Target: DUF4252 domain-containing protein from Prevotellaceae, possibly a single domain of it: MPLKRILLVLILAMSSMYSVAQDQLFKQFDDAKGVSTVYISPTMFRLMPKLEFGDKDITKIASKLTKLQVLECERPSLIPTIKKQATNYYKTNKYEVVMKIKDKDERTTIYLKSYGKNNNEFILMNEEPKEITIIQLVGHITLSEIKNIAK

Starting minibinder: DSRRDRERERRRFARIFKRLAKIFKRLIRIVGDPGGDVDVRLDGEERREILNIALLIYYIIKNLLRLLAQ

Predicted structure:
């Protein structure tokens, strides 16, 4: 095999492994009692009918999205495990914490990771004593694009 | 059949939508009148941009719920 093809194969393999690692956090718990999950694929975003945000058409923005996942757990005994594994994953993969909110018993943490070329991942983790919610949004969108549609 | 699958998914989306609405209502309140502990490295415009991402997720789920109700 020529060196260029060997390097290309290694790059493709690493990309595939990375993609699987991103999904393992949510997949690990999606069959657990007290856990509800939602997964929206890239194909589903492109097949959606006209999508509106108030009076604005956001179909073009939605077509740039590649993933939306939501995990909700109402089983208190599992919450510490989910929190620990999620925070360890985000720390290990160098997500940036961009906002932390503590309001009484409720905590919200928002993470951001950029993959370059306007490809971004946003994580919202909301923690309550009896519930944790984790939301993952990935796409080729910028904060500027979001700002321009939400006025 | 496909109708039963749509009803099952609609109930799942409705639960998630209700939770998102609760979370977003709280975030909107805190961003507008921060009376709790807020550790933010973002300026006011950047905070609003992060909130708009959350609202985008909310509207995506809402529209999927409408689609499943048809």
């Amino acid at each position: 095999m020529p060196l260029k093809r060997i390097l290309l194969v290694l790059i493709l393999a690493m990309s595939s492994m990375y993609s699987v690692a991103q999904d393992q956090l949510f997949k690990q718990f999606d069959d657990a009692k007290g856990v509800s999950t939602v997964y929206i694929s890239p194909t589903m975003f492109r097949l959606m009918p006209k999508l509106e945000f108030g009076d604005k058409d956001i179909t073009k923005i939605a077509s740039k999205l590649t993933k939306l996942q939501v995990l909700e757990c109402e089983r208190p005994s599992l919450i510490p495990t989910i929190k620990k594994q999620a925070t360890n994953y985000y720390k290990t993969n160098k997500y940036e914490v961009v906002m932390k909110i503590k309001d009484k018993d409720e905590r919200t943490t928002i993470y951001l990771k950029s993959y370059g070329k306007n490809n971004n991942e946003f994580i919202l983790m909301n923690e309550e004593p009896k519930e944790i919610t984790i939301i993952q949004l990935v796409g080729h969108i910028t904060l500027s694009e979001i700002k321009n549609i939400a006025k | 059949d496909s109708r039963r699958d749509r009803e099952r998914e609609r109930r799942r989306f409705a639960r998630i939508f209700k939770r998102l609405a609760k979370i977003f209502k709280r975030l909107i309140r805190i961003v507008g009148d921060p009376g709790g502990d807020v550790d933010v490295r973002l300026d006011g415009e950047e905070r609003r941009e992060i909130l708009n991402i959350a609202l985008l997720i909310y509207y995506i789920i809402k529209n999927l719920l409408r689609l499943l109700a048809q």

All structures and binding effects here are a model's predictions, presumably reasonable guesses but not measurements.

What happens when the starting binder receives R19K in its first helix and I50L in its second?

Result: Predicted binding is improved, and this mutant becomes the current lead. R19 formed salt bridges with target E72, E74 and E131. Lysine keeps E131 and adds E128, while binder R15 takes over E72 and E74, so the charges may be better distributed across this acidic patch. L50 meets target M99 and I110 as isoleucine did. The mutations' separate contributions are unknown.

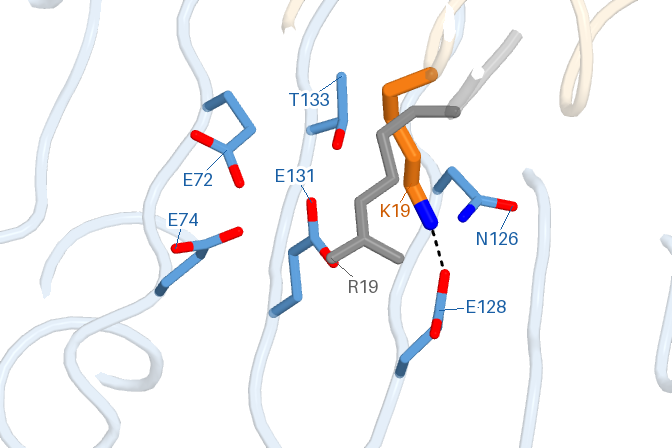
R19K near target E72, E74, E128 and E131, with the old side chain gray, the new one orange and target residues blue. Dashes in these pictures mark polar contacts in a single prediction; only those that persist from model to model count as bonds in the text.

How does the current lead respond to D39E in its strand and I53F in its second helix?

Result: The mutant is predicted to bind more tightly, and both mutations carry forward. Position 39 keeps its hydrogen bond to target K100, which joins backbone to backbone. The larger ring at 53 retains target F122 and I146 and also reaches L137, plausibly filling this hydrophobic site better.

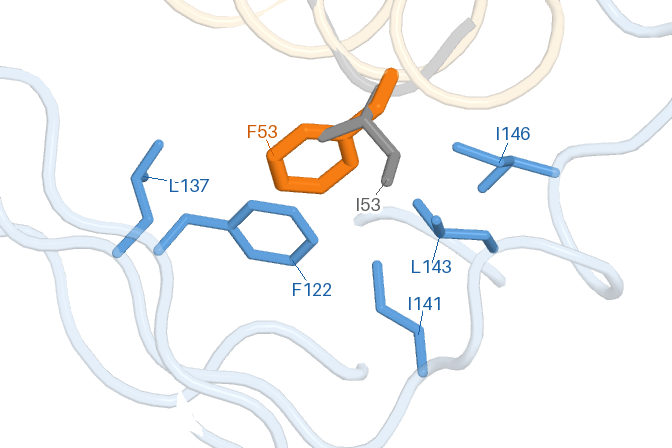
I53F with target F122, L137 and I146.

What is the effect of I16L in the first helix with L67T near the C-terminus?

Result: The predicted effect is strongly negative. Leucine keeps target V38 and V70 but trades S36 for E72, and neighboring binder R15 loses its bonds to S36 and E72. The smaller, polar T67 only grazes target P49, which leucine lay against. Either change could be responsible.

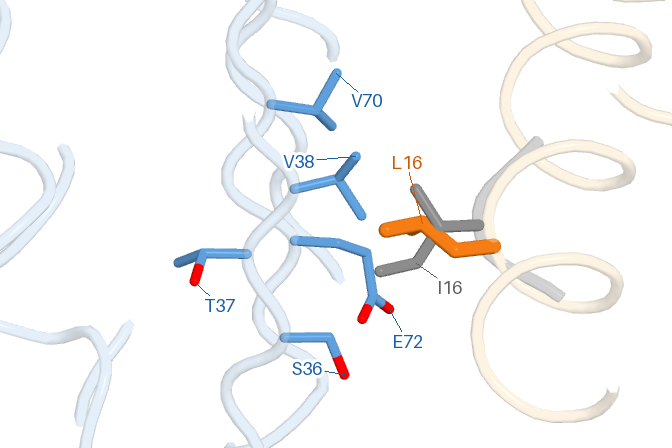
I16L with target S36, V38, V70 and E72.

What does R26K alone do in the first helix?

Result: Predicted binding is essentially unchanged, and the current lead stays. Lysine preserves the salt bridges to target D103 and E106 but drops the hydrogen bond to T108, which therefore seems dispensable.

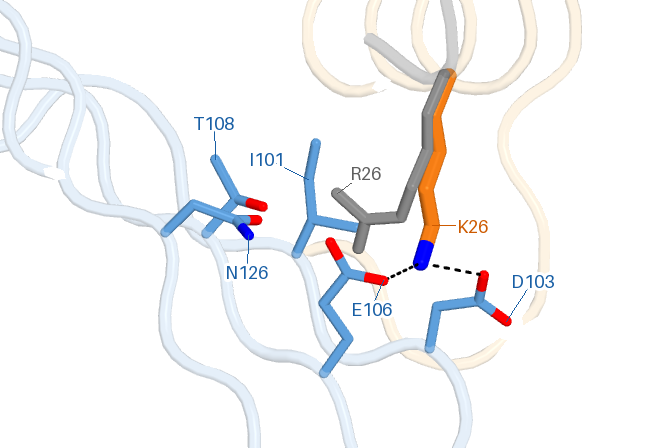
R26K with target D103, E106 and T108.

How does a mutant with L27V and A54F, one in each helix, compare?

Result: It ranks better and becomes the current lead. L27 touched target I110, whereas the shorter valine rests against I101. Position 54, with no lasting contact as alanine, now covers I110 with its ring. The two may complement each other on this nonpolar surface.

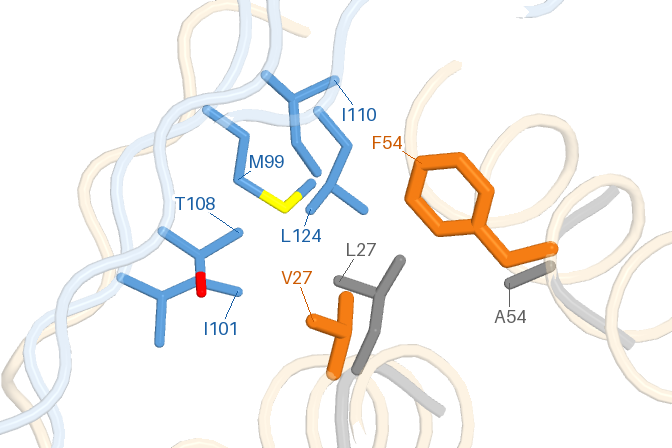
L27V and A54F with target I101 and I110.

What follows from N52D and F54Y, both in the second helix?

Result: Predicted binding is reduced. Aspartate gives up asparagine's contact with target A150. Tyrosine keeps target I110 and adds L124, but may pay a price for placing a hydroxyl among hydrophobic side chains.

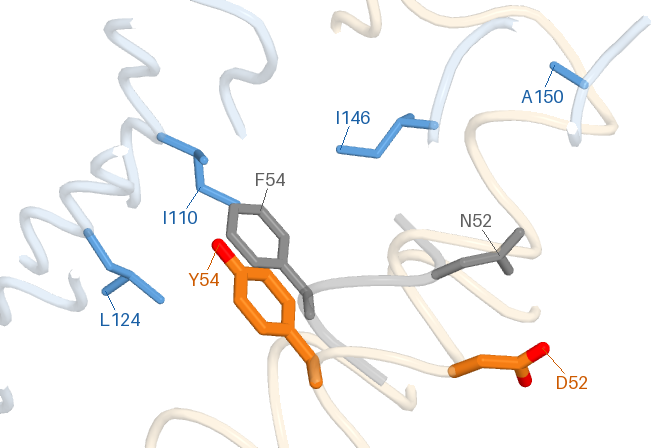
N52D and F54Y with target I110, L124 and A150.

How does the binder fare with L20H in the first helix and E45K in the second?

Result: This pair is computed to be highly unfavorable. L20 nestled against target V70 and I135, and the more polar histidine leaves both for T133. E45K turns a salt bridge with target K147 into a close approach of like charges. Lost hydrophobic contact and repulsion could both contribute.

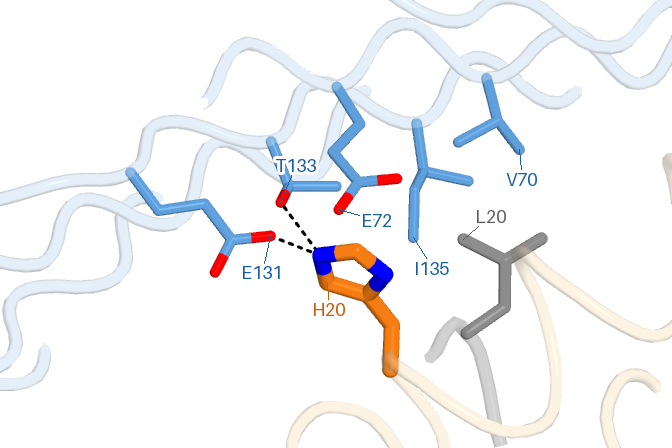
L20H with target V70, T133 and I135.

What about V38S in the strand together with L50I in the second helix?

Result: The mutant is predicted to bind more weakly. Small, polar serine loses most of valine's contact with target I101, and adjacent binder D37 loses its backbone hydrogen bond to target K102. Restoring isoleucine at 50 forfeits target F122, leaving only glancing contact with V98 and M99.

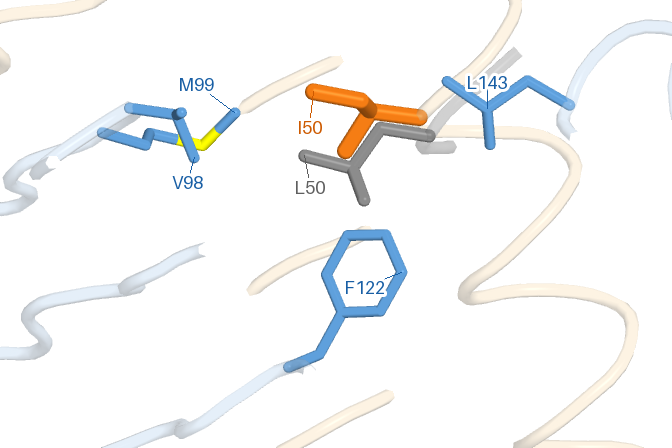
L50I with target V98, M99 and F122.

What happens with valine at two second-helix positions, F53V and Y59V?

Result: The predicted effect is negative. V53 still touches target F122 and I146, while V59 keeps target F53 and adds I58. These contacts do not explain the decline, though valine may fill the space less completely and is less suited to helices.

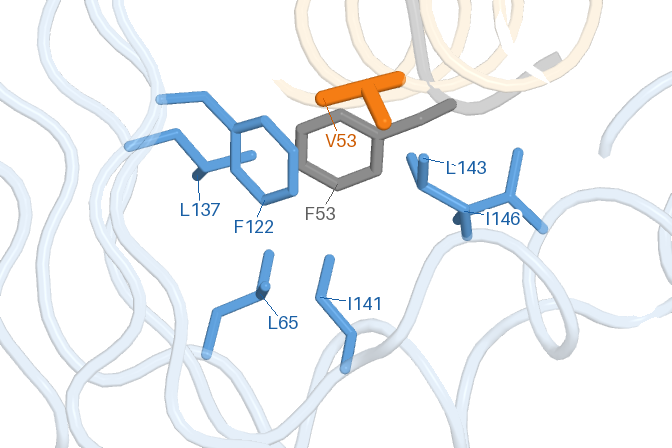
F53V with target F122, L137 and I146.

How do K19P in the first helix and E49D in the second affect the current lead?

Result: Predicted binding is sharply reduced. Proline touches target E72 but cannot keep lysine's salt bridges to E128 and E131, which pass to binder K22. It may also distort the helix. The shorter D49 remains beside target K147 but loses both that salt bridge and its contact with L143.

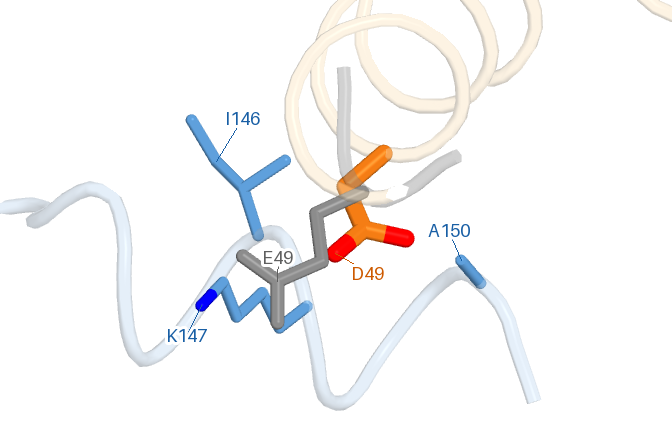
E49D near target I146, K147 and A150, with the old binder overlaid on the new pose.

Where does a mutant carrying F24Y and E49A, one in each helix, rank?

Result: It ranks worse. Y24 contacts target L124 and I135 as phenylalanine did, although its hydroxyl may suit them poorly. A49, like aspartate, loses target L143 and the salt bridge to K147, suggesting that glutamate's reach and charge are useful.

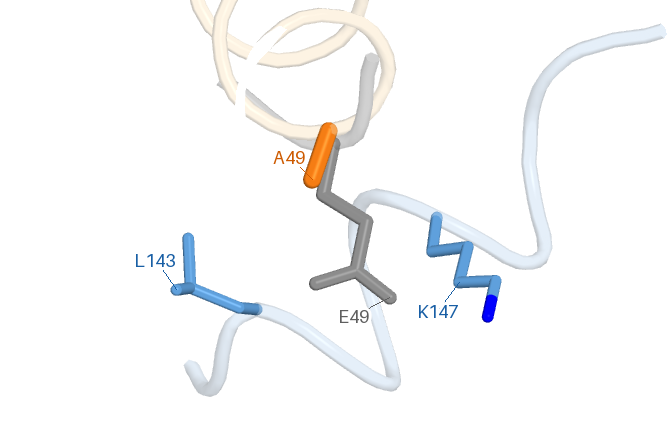
E49A with target L143 and K147.

What comes of L20W in the first helix with L64I late in the second?

Result: The mutant is predicted to bind much more weakly. Tryptophan keeps target V70 and I135 and adds L68, but binder R15 loses target S36 and binder I16 loses target E72. The bulky ring may displace the helix. Position 64 touches target M48 either way.

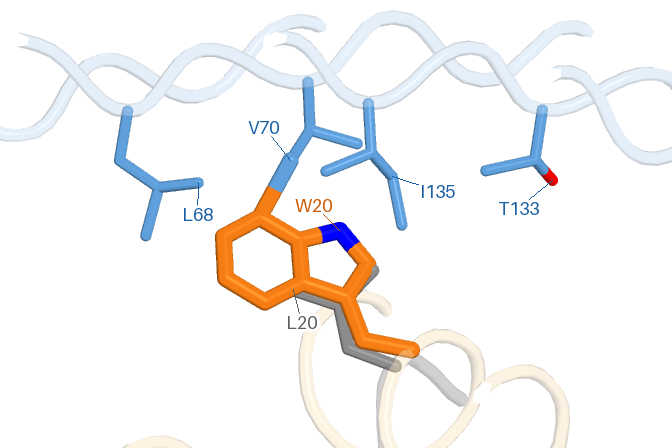
L20W with target L68, V70 and I135.

What does V40T alone do in the binder's strand?

Result: The predicted effect is positive, making this mutant the current lead. Threonine resembles valine in shape and keeps the contact with target M99. It also hydrogen-bonds to the backbone of target V98, which probably secures the strand.

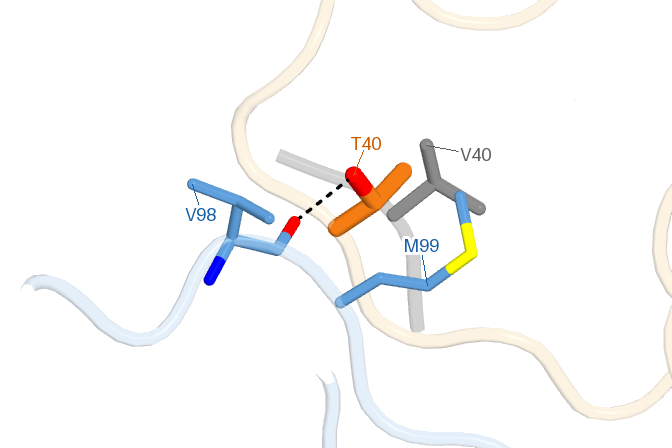
V40T with target V98 and M99.

How does Y59K in the second helix compare?

Result: Predicted binding is about the same, so the current lead is retained. Tyrosine lay against target F53 and I58, while lysine finds no stable partner. Those contacts apparently add little, or small shifts elsewhere compensate.

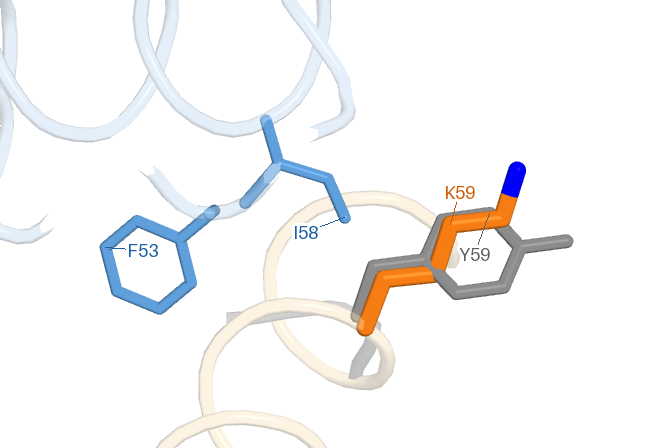
Y59K with target F53 and I58.

What is the outcome of E46Q and L68A, near opposite ends of the second helix?

Result: The computed effect is neutral, and neither is kept. E46 only brushed target L143, and glutamine makes no persistent contact. Position 68 skims target L8 before and after. Both sites appear peripheral.

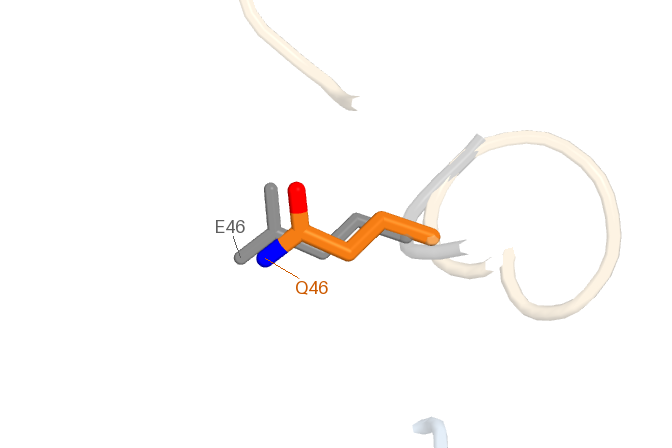
E46Q, with no target residue close enough to be drawn.

How does the first helix respond to F13M and R26Y?

Result: Predicted binding is effectively unchanged, leaving the current lead in place. Methionine loses the ring's contacts with target I11 and V38 and hardly reaches I40. Tyrosine replaces the salt bridges to target D103 and E106 with hydrogen bonds to their backbones, and also meets I101. Gains and losses may cancel.

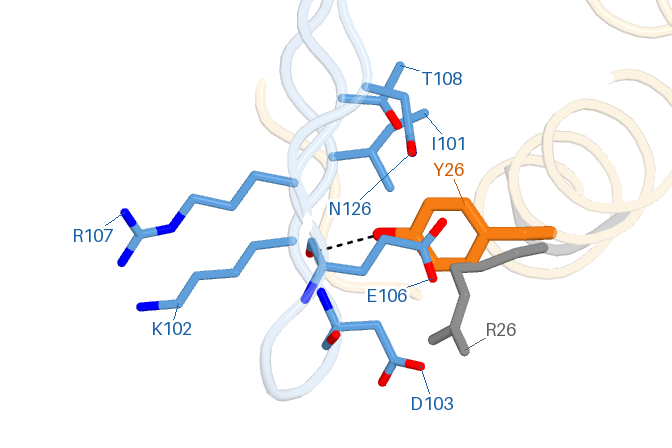
R26Y with target I101, D103 and E106.

What happens with N63R and L64Y toward the end of the second helix?

Result: The mutant ranks about level with the current lead and is not adopted. Position 63 still touches target L51, and 64 still touches M48. Neither larger side chain gains a partner, so there seems to be room here but little reward.

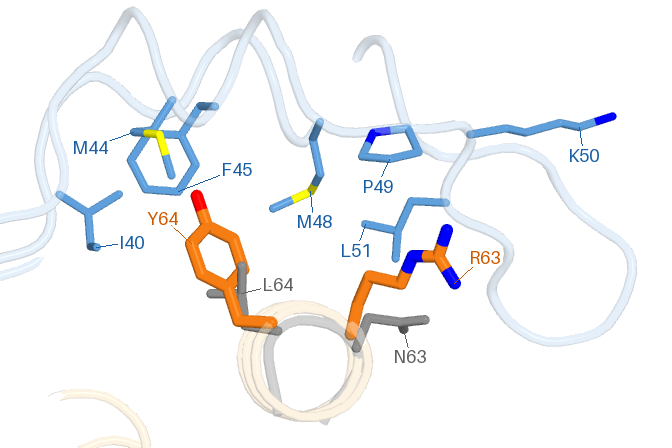
N63R and L64Y with target M48 and L51.

What if D37E, in the loop before the strand, accompanies Y59K?

Result: There is no appreciable predicted effect, and neither carries forward. Glutamate preserves the contact and backbone hydrogen bond with target K102, as expected for a conservative change. K59 touches target I58 here but loses target F53.

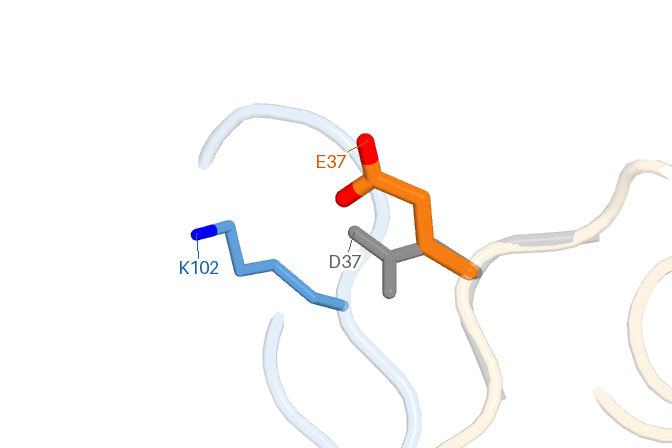
D37E with target K102.

How does the binder fare with F17L and F53L, one in each helix?

Result: Predicted binding holds steady, as does the current lead. L17 loses target V38 and only grazes I40. L53 gives up target I146 but retains F122 and L137, suggesting that this site needs hydrophobic reach more than an aromatic ring.

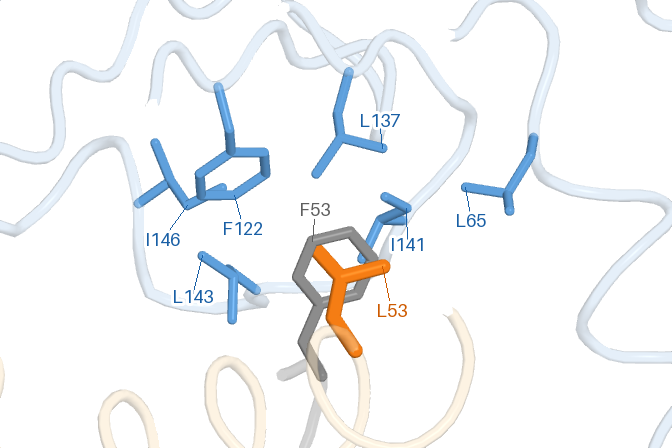
F53L with target F122, L137 and I146.

The best design combines R19K, L27V, D39E, V40T, I50L, I53F and A54F. It ranks far better than the start, and its interface is predicted with confidence.

Final sequence: DSRRDRERERRRFARIFKKLAKIFKRVIRIVGDPGGDVETRLDGEERRELLNFFLLIYYIIKNLLRLLAQ

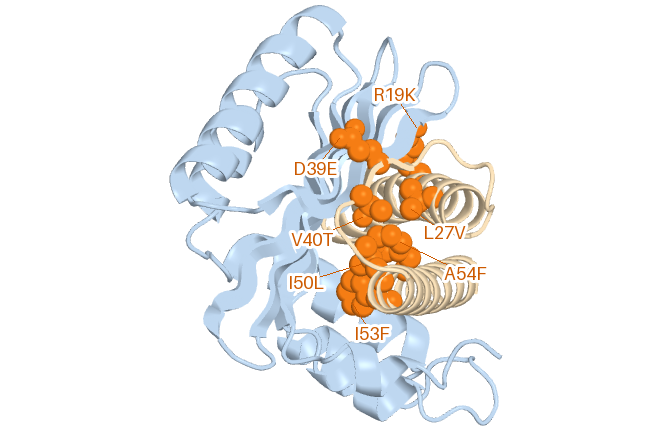
The final complex, with the target pale blue, the binder pale orange and side chains that differ from the start as orange spheres.

What does this target want from a binder? Most mutations came in pairs, so single-position preferences are largely inferred. The predictions favor a hydrophobic center spanning both binder helices: I16 and L20 over target V70, F24 against target L124 and I135, V27 against target I101, L50 against target M99 and F122, and F54 over target I110. Binder position 53 appears to suit phenylalanine or leucine, which can reach target L137.

Around that center, the predictions favor a positive residue at binder 19 facing target E128 and E131, and glutamates at 45 and 49 near target K147. Binder residues 37 to 40 should keep their hydrogen bonds to the target backbone, with nonpolar valine at 38 and threonine at 40, the only gain traced to a single mutation. Positions 13, 17, 26, 37, 46, 59, 63, 64 and 68 tolerate the replacements tried.

The predictions argue against histidine or tryptophan at binder 20, leucine at 16, proline at 19, lysine at 45, shorter side chains at 49 and valine at 53. Added hydroxyls at 24, 38 and 54, beside nonpolar target residues, also appear best avoided.